Biochemist: The target is the putative monooxygenase YcnE: MVTLIARLPIVEGRMDEALAAFKALMPEVAKEEGTVLYSLNVEKGNPNTLVVVEQYRDKESLKFHSSTPYLKEFFEKSASFTSGKTEIVIMEEISGV

The starting binder is this nanobody: QLQLQESGPGLVKPSETLSLTCTVSGGSITLQIYFWGWIRQPPGKGLEWIGDIFSTTLTDYNPSLENRVTISVDTSKNQFSLKLSSVTAADTAVYYCARIRSLRPGSLGADVRGQGTLVTVSS

The two are predicted to dock like this:
């Protein structure tokens, strides 16, 4: 199981654009067999930071997700609503329930 | 406009380490949606996937090579590298750096690839 956290800094006043882009993305991600979790969150105390918590069955499943045309489209649109680089932390799950 | 260019020695002695660098231009290797990796083609044979790296830290290696392979990233130079230790004549091949997708077989999932560099293992 590969666990990933992505932190997207959103330009103040452009949260609606960001949420609309995720609304288009998430139904496509939901169809991915190897994607176990794809959870969009706002960071408490940082209202302009979106956090995606992601889990994939294996590295191939992450590679599939990363290779999709709808993720590429999302990334291209994100230039208009992100205020900085998306920060990614990749983890290997030790234990889960 | 994305371009990948291999560099490194074309001749390596047996038992030594093959070391190649890929320079990426027209795009950033820190883009979190891409895998960056290496494939090779031995003379008269098909393409073989060596391995790749995602987000500078998540490596995936061909099981037949995994004990000898290291792939790493230098974000300051927009480069990634291959080290293959303990080489033999069987490691003689044209080596390509590539942007890797999950789609296999065919190009072994490479959607953008360098020109390739021949590395000969010979005393």
């Amino acid at each position: 199981m590969v666990t990933l956290i992505a932190r997207l800094p959103i330009v103040e006043g452009r949260m609606d654009e960001a949420l609309a882009a995720f609304k288009a993305l998430m139904p496509e991600v939901a169809k991915e067999e190897g994607t176990v979790l794809y959870s969009l969150n706002v960071e408490k105390g940082n209202p302009n930071t979106l956090v995606v918590v992601e889990q994939y069955r294996d590295k191939e499943s992450l590679k599939f997700h990363s290779s999709t045309p709808y993720l590429k489209e999302f990334f291209e649109k994100s230039a208009s609503f992100t205020s900085g680089k998306t920060e990614i932390v990749i983890m290997e799950e030790i234990s889960g329930v | 406009q994305l371009q990948l260019q291999e560099s490194g020695p074309g001749l390596v002695k047996p038992s030594e380490t093959l070391s190649l660098t890929c320079t990426v231009s027209g795009g950033s290797i820190t883009l979190q949606i891409y895998f960056w990796g290496w494939i090779r083609q031995p003379p008269g044979k098909g393409l073989e996937w060596i391995g790749d790296i995602f987000s500078t830290t998540l490596t995936d290696y061909n099981p037949s090579l995994e004990n000898r392979v290291t792939i790493s990233v230098d974000t300051s130079k927009n480069q990634f590298s291959l080290k293959l230790s303990s080489v033999t004549a069987a490691d003689t091949a044209v080596y390509y750096c590539a942007r890797i997708r999950s789609l296999r077989p065919g190009s072994l999932g490479a959607d953008v690839r360098g020109q390739g560099t021949l590395v000969t293992v010979s005393s």

Where do they meet?

Structural biologist: The binder's loops cover a helical surface of the target, including Lys59, Leu62, Lys63, Phe64, Leu71 and Phe75, and reach Ile88 and Ile90 on a strand. Numbering is sequential along each chain, with no antibody scheme. All structures and outcomes here are computed predictions, untested by experiment.

Biochemist: The first candidate has tyrosine in place of both Asp52, which forms a salt bridge with target Lys63, and Leu58, which rests against target Lys59 and Ile90. My colleague expects poorer binding. Do you agree?

Structural biologist: Yes, predicted binding is far poorer, and the starting design remains the running best. No reliable pose emerges, so I can only infer that losing the salt bridge or adding two bulky rings is costly.

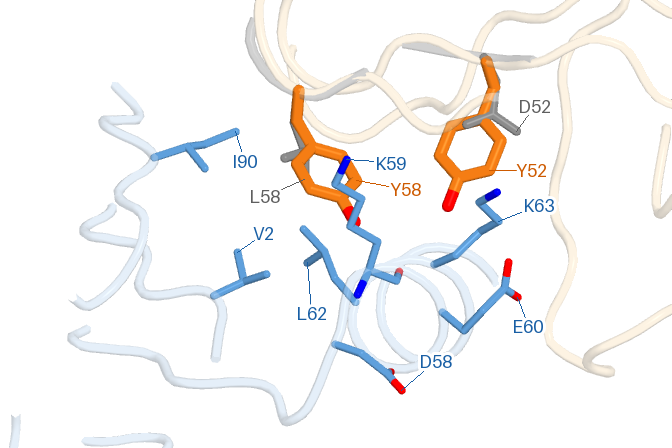
Tyrosines (new side chains, orange) in place of Asp52 and Leu58 (old, gray), laid onto the earlier pose beside Lys59, Lys63 and Ile90 (target, blue). Here and below, any dashes link polar atoms that lie close in one sampled model; the description keeps to bonds found in a majority of the models.

Biochemist: Ile100 has no steady contact, while Arg101 lies against target Ser67 and hydrogen-bonds to its backbone. Is binding enhanced by leucine in place of Ile100 and glycine in place of Arg101?

Structural biologist: No, it is predicted to be essentially unaltered, and neither change is kept. Leu100 finds no steady partner, and Gly101 only grazes target Lys63 and Ser67. The arginine's hydrogen bond appears dispensable.

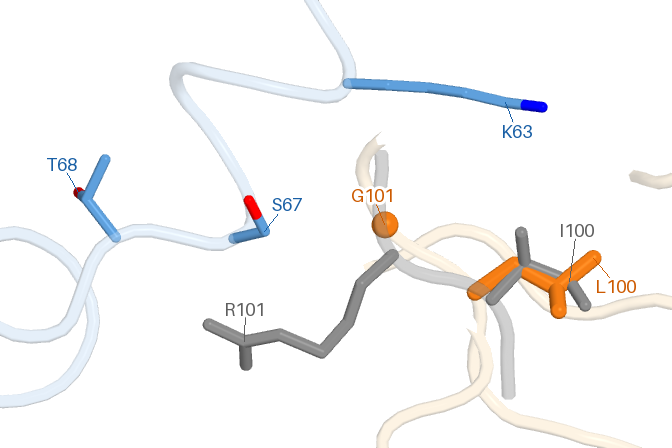
Glycine in place of Arg101 and leucine in place of Ile100, with target Lys63 and Ser67.

Biochemist: Tyr34 brushes target Lys72, and Arg104 has no consistent partner. Which way do proline in place of Tyr34 and phenylalanine in place of Arg104 push binding?

Structural biologist: Sharply downward in the prediction, with no dependable pose. The old contacts don't explain that, though proline may distort the backbone between the binder's interface residues Ile33 and Phe35.

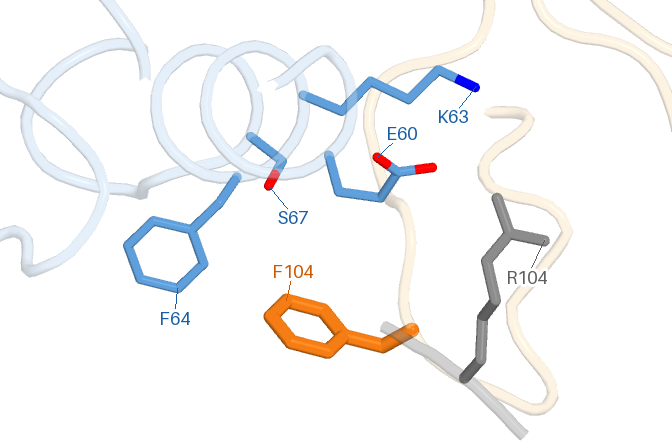
Phenylalanine in place of Arg104, with target Glu60, Lys63 and Phe64.

Biochemist: Thr30 hydrogen-bonds to target Lys85, and Thr59 makes a backbone hydrogen bond with target Lys59. Rate phenylalanine in place of Thr30 with alanine in place of Thr59: helps, hurts or neutral?

Structural biologist: It hurts predicted binding, and the placement becomes uncertain. Phenylalanine lacks threonine's hydroxyl and alanine might loosen the local backbone, so either could be responsible.

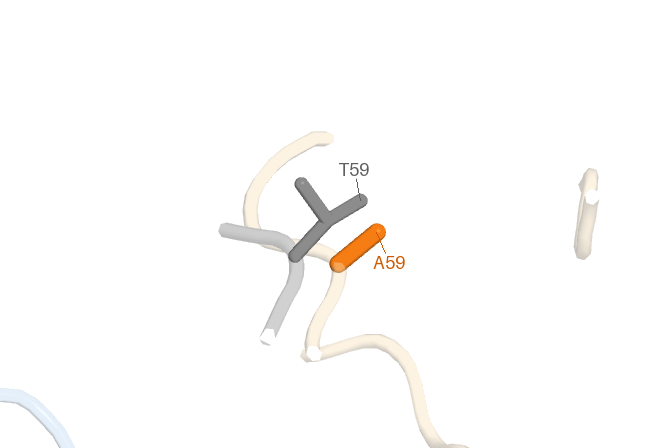
Alanine in place of Thr59, with no target residue near enough to draw.

Biochemist: On the target, Ile33 contacts Leu71, Lys72 and Phe75, and Ser102 contacts Lys63 and Phe64. Asp60 touches target Lys59 and pairs with Lys63, close to Glu60. Good or bad: glycine in place of Ile33, phenylalanine in place of Tyr34, serine in place of Asp60 and leucine in place of Ser102?

Structural biologist: Very bad for modelled binding, leaving no trustworthy pose. Removing a hydrophobic side chain and a salt bridge could explain it, but no single change can be blamed.

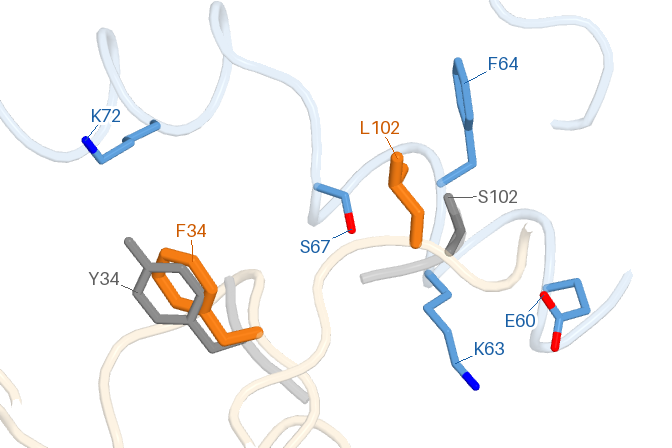
Leucine in place of Ser102 and phenylalanine in place of Tyr34, laid onto the earlier pose with target Lys63, Phe64 and Lys72.

Biochemist: Phe35 sits against target Leu62 and Lys63. Take leucine in place of Phe35, glutamate in place of Leu58, and arginine in place of both Thr59 and Ser102. Is my colleague right to expect weaker binding than the running best?

Structural biologist: Yes, it is predicted to be much weaker, with no settled pose. Losing the ring and putting a charge beside target Ile90 could both spoil hydrophobic packing.

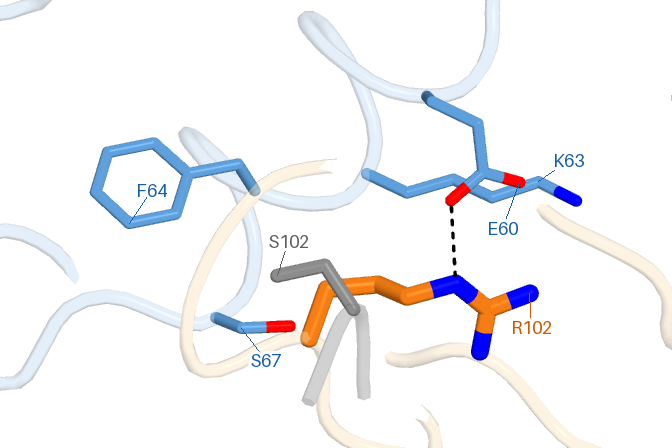
Arginine in place of Ser102, with target Glu60, Lys63 and Phe64.

Biochemist: Back to the residues touching target Phe75 and Lys63. Is binding enhanced by glycine in place of both Ile33 and Ser102, serine in place of Asp60 and lysine in place of Arg104?

Structural biologist: No, computed binding is greatly diminished, and the binder cannot be placed reliably. This candidate shares Gly33 and Ser60 with an earlier loser, which casts suspicion on that pair.

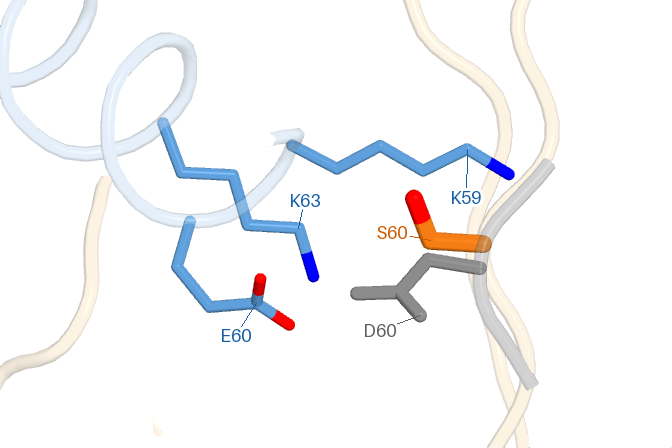
Serine in place of Asp60, with target Lys59, Glu60 and Lys63.

Biochemist: Asp52 and Asp60 both pair with target Lys63, while Ser55 skims target Ile88 and Ile90. Where does binding go with phenylalanine in place of Asp52, aspartate in place of Ser55, arginine in place of Asp60 and lysine in place of Arg101?

Structural biologist: Steeply downward, by prediction. There is no clear pose to inspect, but target Lys63 would lose both acidic partners and gain a positive neighbour, which is probably unfavorable.

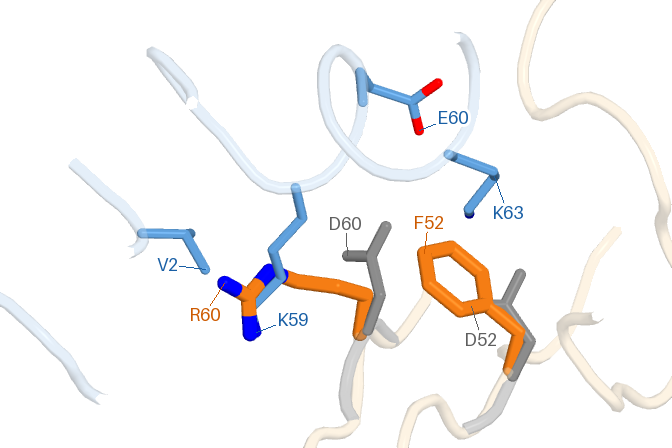
Arginine in place of Asp60 and phenylalanine in place of Asp52, laid onto the earlier pose with target Lys59, Glu60 and Lys63.

Biochemist: Consider again the threonines bonded to target Lys85 and Lys59. Does tyrosine in place of Thr30 with tryptophan in place of Thr59 help, hurt or do nothing?

Structural biologist: It hurts in the model, and the new contacts are unresolved. The rings may fit poorly, but the two effects cannot be separated.

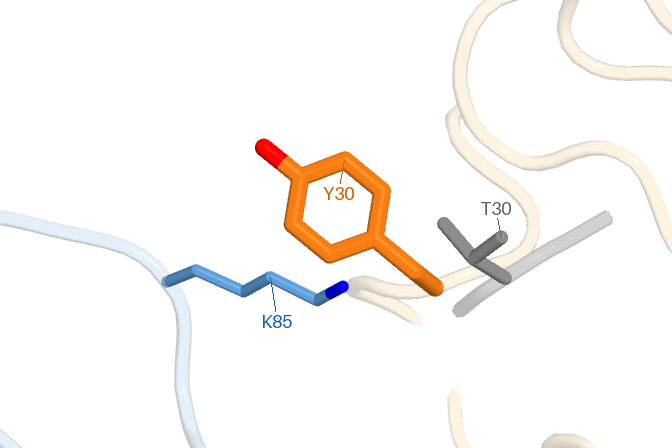
Tyrosine in place of Thr30, with target Lys85.

Biochemist: Ile33 touches target Leu71, Lys72 and Phe75, and Arg101 bonds to target Ser67. Good or bad: phenylalanine in place of Ile33 with methionine in place of Arg101?

Structural biologist: Very good for predicted binding, and this becomes the running best. Phe33 keeps target Leu71 and Phe75 and adds Leu4, Leu62, His65, Ser66 and Ile88. Met101 rests on target Ser67 without the hydrogen bond, and the binder's Leu31 moves from target Phe75 to Lys85. The ring seems to fill a largely hydrophobic pocket between helices and strands, although methionine may share the credit.

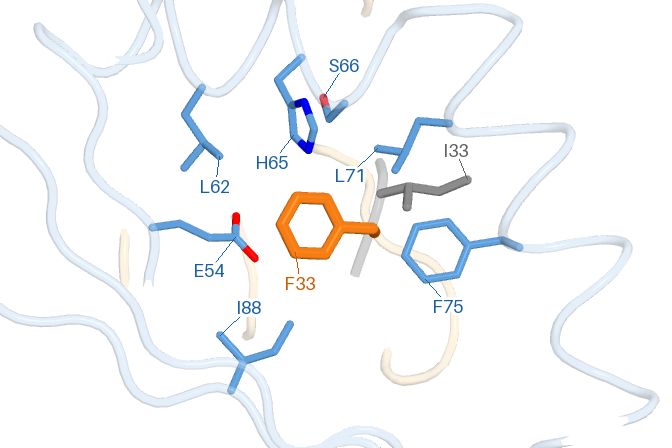
Phenylalanine in place of Ile33, with target Leu62, His65, Leu71, Phe75 and Ile88.

Biochemist: Now Ser55 contacts target Ile90, and Met101 target Ser67. Ser102 lies against target Lys63 and Phe64, with a hydrogen bond to Glu60 and a backbone one to Ser67. Gly109 has no stable contact. Is binding enhanced by arginine in place of Ser55 and leucine in place of Met101, Ser102 and Gly109?

Structural biologist: Yes, it is predicted to be enhanced, and all four changes join the running best. Arg55 spans target Ile88 and Ile90, Leu101 stays on Ser67, and Leu109 has no steady partner. Leu102 contacts target Glu60, Lys63 and Phe64 and keeps the backbone bond. The binder's Asp60 regains its salt bridge with Lys63, while its Ile100, Arg104 and Ser107 lose contacts. Broader nonpolar packing may explain the gain, and Leu102's earlier failure probably reflects the changes accompanying it.

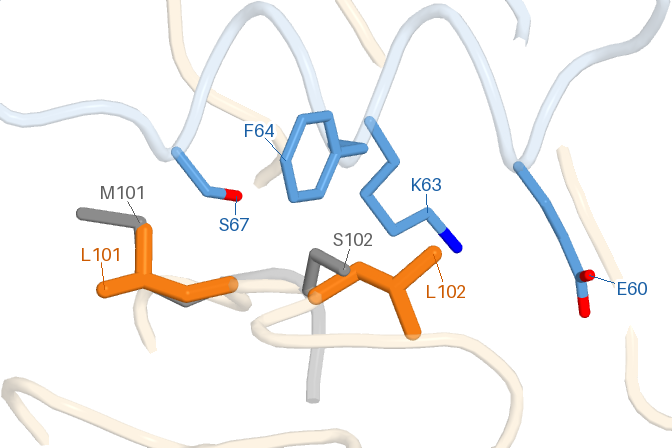
Leucine in place of Ser102 and Met101, with target Glu60, Lys63, Phe64 and Ser67.

Biochemist: Phe35 now touches target Leu62, Lys63 and Ser66. Asp60 and Leu102 also engage that lysine, and Leu108 grazes it. How do you rate valine in place of Phe35, isoleucine in place of Asp60 and asparagine in place of both Leu102 and Leu108: does binding move up or down?

Structural biologist: Far down, in the prediction. The pose shifts: Val35 retains only target Lys63, Ile60 makes contact but no salt bridge, and both asparagines hardly reach the target. The binder's Phe33 also loses target Leu4 and Leu62, suggesting that the surrounding contacts help seat its ring.

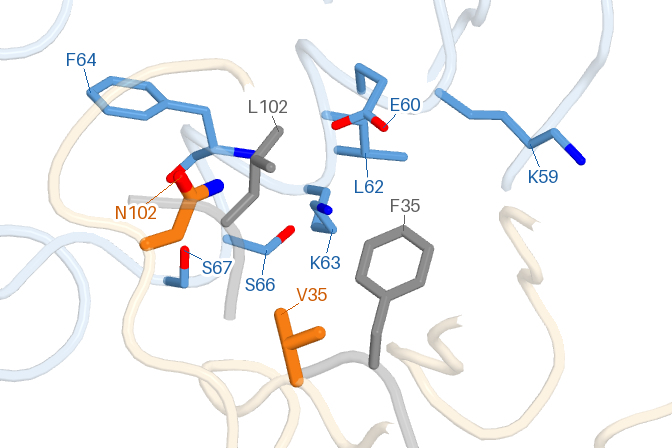
Asparagine in place of Leu102 and valine in place of Phe35, with target Leu62, Lys63 and Phe64.

Biochemist: What about glutamine in place of both Phe35 and Asp60, those two partners of target Lys63: helpful, harmful or neutral?

Structural biologist: Very harmful to computed binding, with no credible pose. Glutamine supplies neither a ring nor a negative charge, and either loss could matter.

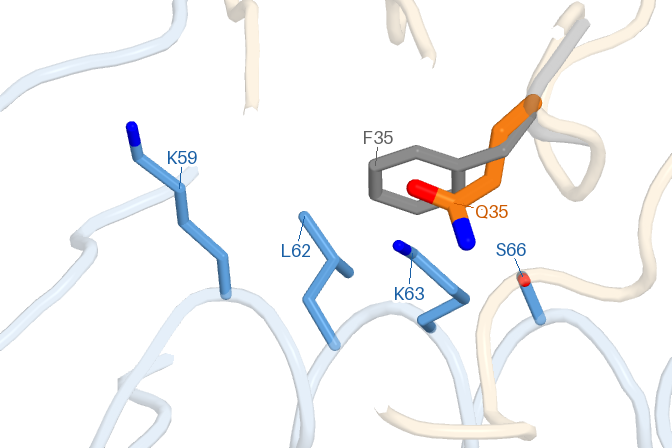
Glutamine in place of Phe35, laid onto the earlier pose with target Leu62, Lys63 and Ser66.

Biochemist: Leu31 leans on target Lys85, and Phe33 occupies the pocket. Good or bad: aspartate in place of Leu31 with isoleucine in place of Phe33?

Structural biologist: Very bad, the model predicts. Asp31 gains a salt bridge with target Lys85, but Ile33 packs against only Leu71 and Phe75, with a backbone hydrogen bond to Ser66. A new charge pair apparently cannot compensate for an underfilled pocket, though the aspartate may carry its own cost.

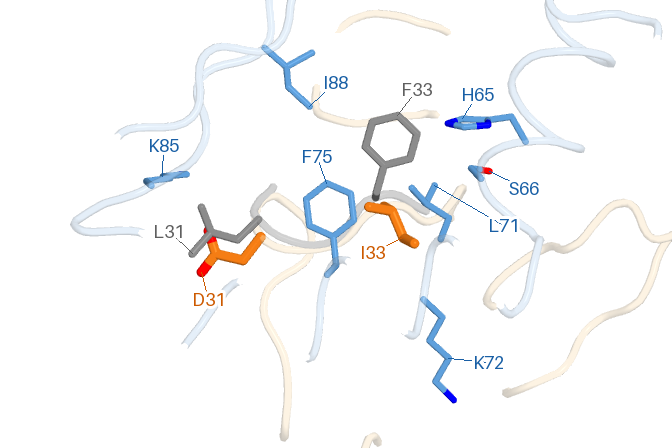
Isoleucine in place of Phe33 and aspartate in place of Leu31, with target Ser66, Leu71, Phe75 and Lys85.

Biochemist: Arg55 and Leu58 cover target Ile90, Thr57 just reaches it, and Tyr34 skims target Ser66 and Lys72. Take lysine in place of Tyr34, glycine in place of Arg55 and asparagine in place of both Thr57 and Leu58. My colleague expects poorer binding; do you?

Structural biologist: Yes, predicted binding is far poorer, and the pose is undetermined. Stripping nonpolar cover from target Ile90 is one plausible cause, and putting a lysine near target Lys72 is another.

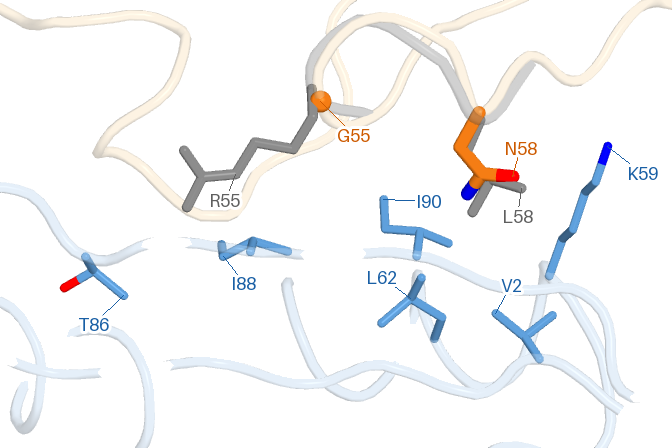
Asparagine in place of Leu58 and glycine in place of Arg55, with target Lys59, Ile88 and Ile90.

Biochemist: Leu31, Phe35 and Arg55 touch target Lys85, Leu62 and Ile90 respectively, while Ser107 has no lasting contact. Is binding enhanced by serine in place of Leu31, tryptophan in place of Phe35, glycine in place of Arg55 and isoleucine in place of Ser107?

Structural biologist: No, it is predicted to be diminished, so the running best stands. Trp35 keeps target Leu62 and Lys63 and hydrogen-bonds to Ser66. However, Ser31 and Ile107 have no steady contact, and Gly55 scarcely meets Ile90. Lost packing at binder positions 31 and 55 may outweigh anything tryptophan offers.

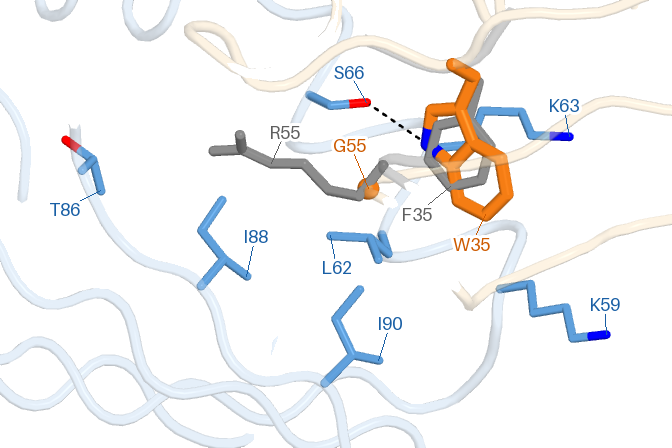
Tryptophan in place of Phe35 and glycine in place of Arg55, with target Leu62, Lys63, Ser66 and Ile90.

Biochemist: Which design comes out best overall?

Structural biologist: The one carrying Phe33, Arg55, Leu101, Leu102 and Leu109, predicted to bind far better than the start: QLQLQESGPGLVKPSETLSLTCTVSGGSITLQFYFWGWIRQPPGKGLEWIGDIFRTTLTDYNPSLENRVTISVDTSKNQFSLKLSSVTAADTAVYYCARILLLRPGSLLADVRGQGTLVTVSS

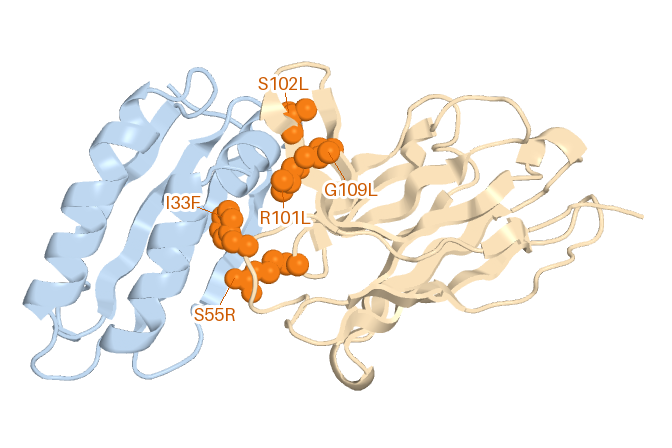
The final complex, with the target pale blue, the binder pale orange and side chains that differ from the start as orange spheres.

Biochemist: So what does this target want from a binder?

Structural biologist: The predictions favor phenylalanine at binder position 33, reaching the pocket lined by target Leu4, Leu62, Leu71, Phe75 and Ile88, with the binder's Phe35 and Phe54 adding aromatic cover over Leu62. They favor aspartates at 52 and 60 to pair with target Lys63, and side chains with substantial aliphatic surface nearby: Arg55 and Leu58 over target Ile90, and Leu102 against target Lys63 and Phe64. Binder position 101 seems not to need a charge.

They disfavor shrinking the side chains at 33, 35 or 55, removing those acids, or making position 58 polar. Because every candidate combines changes, these preferences for individual positions remain inferences.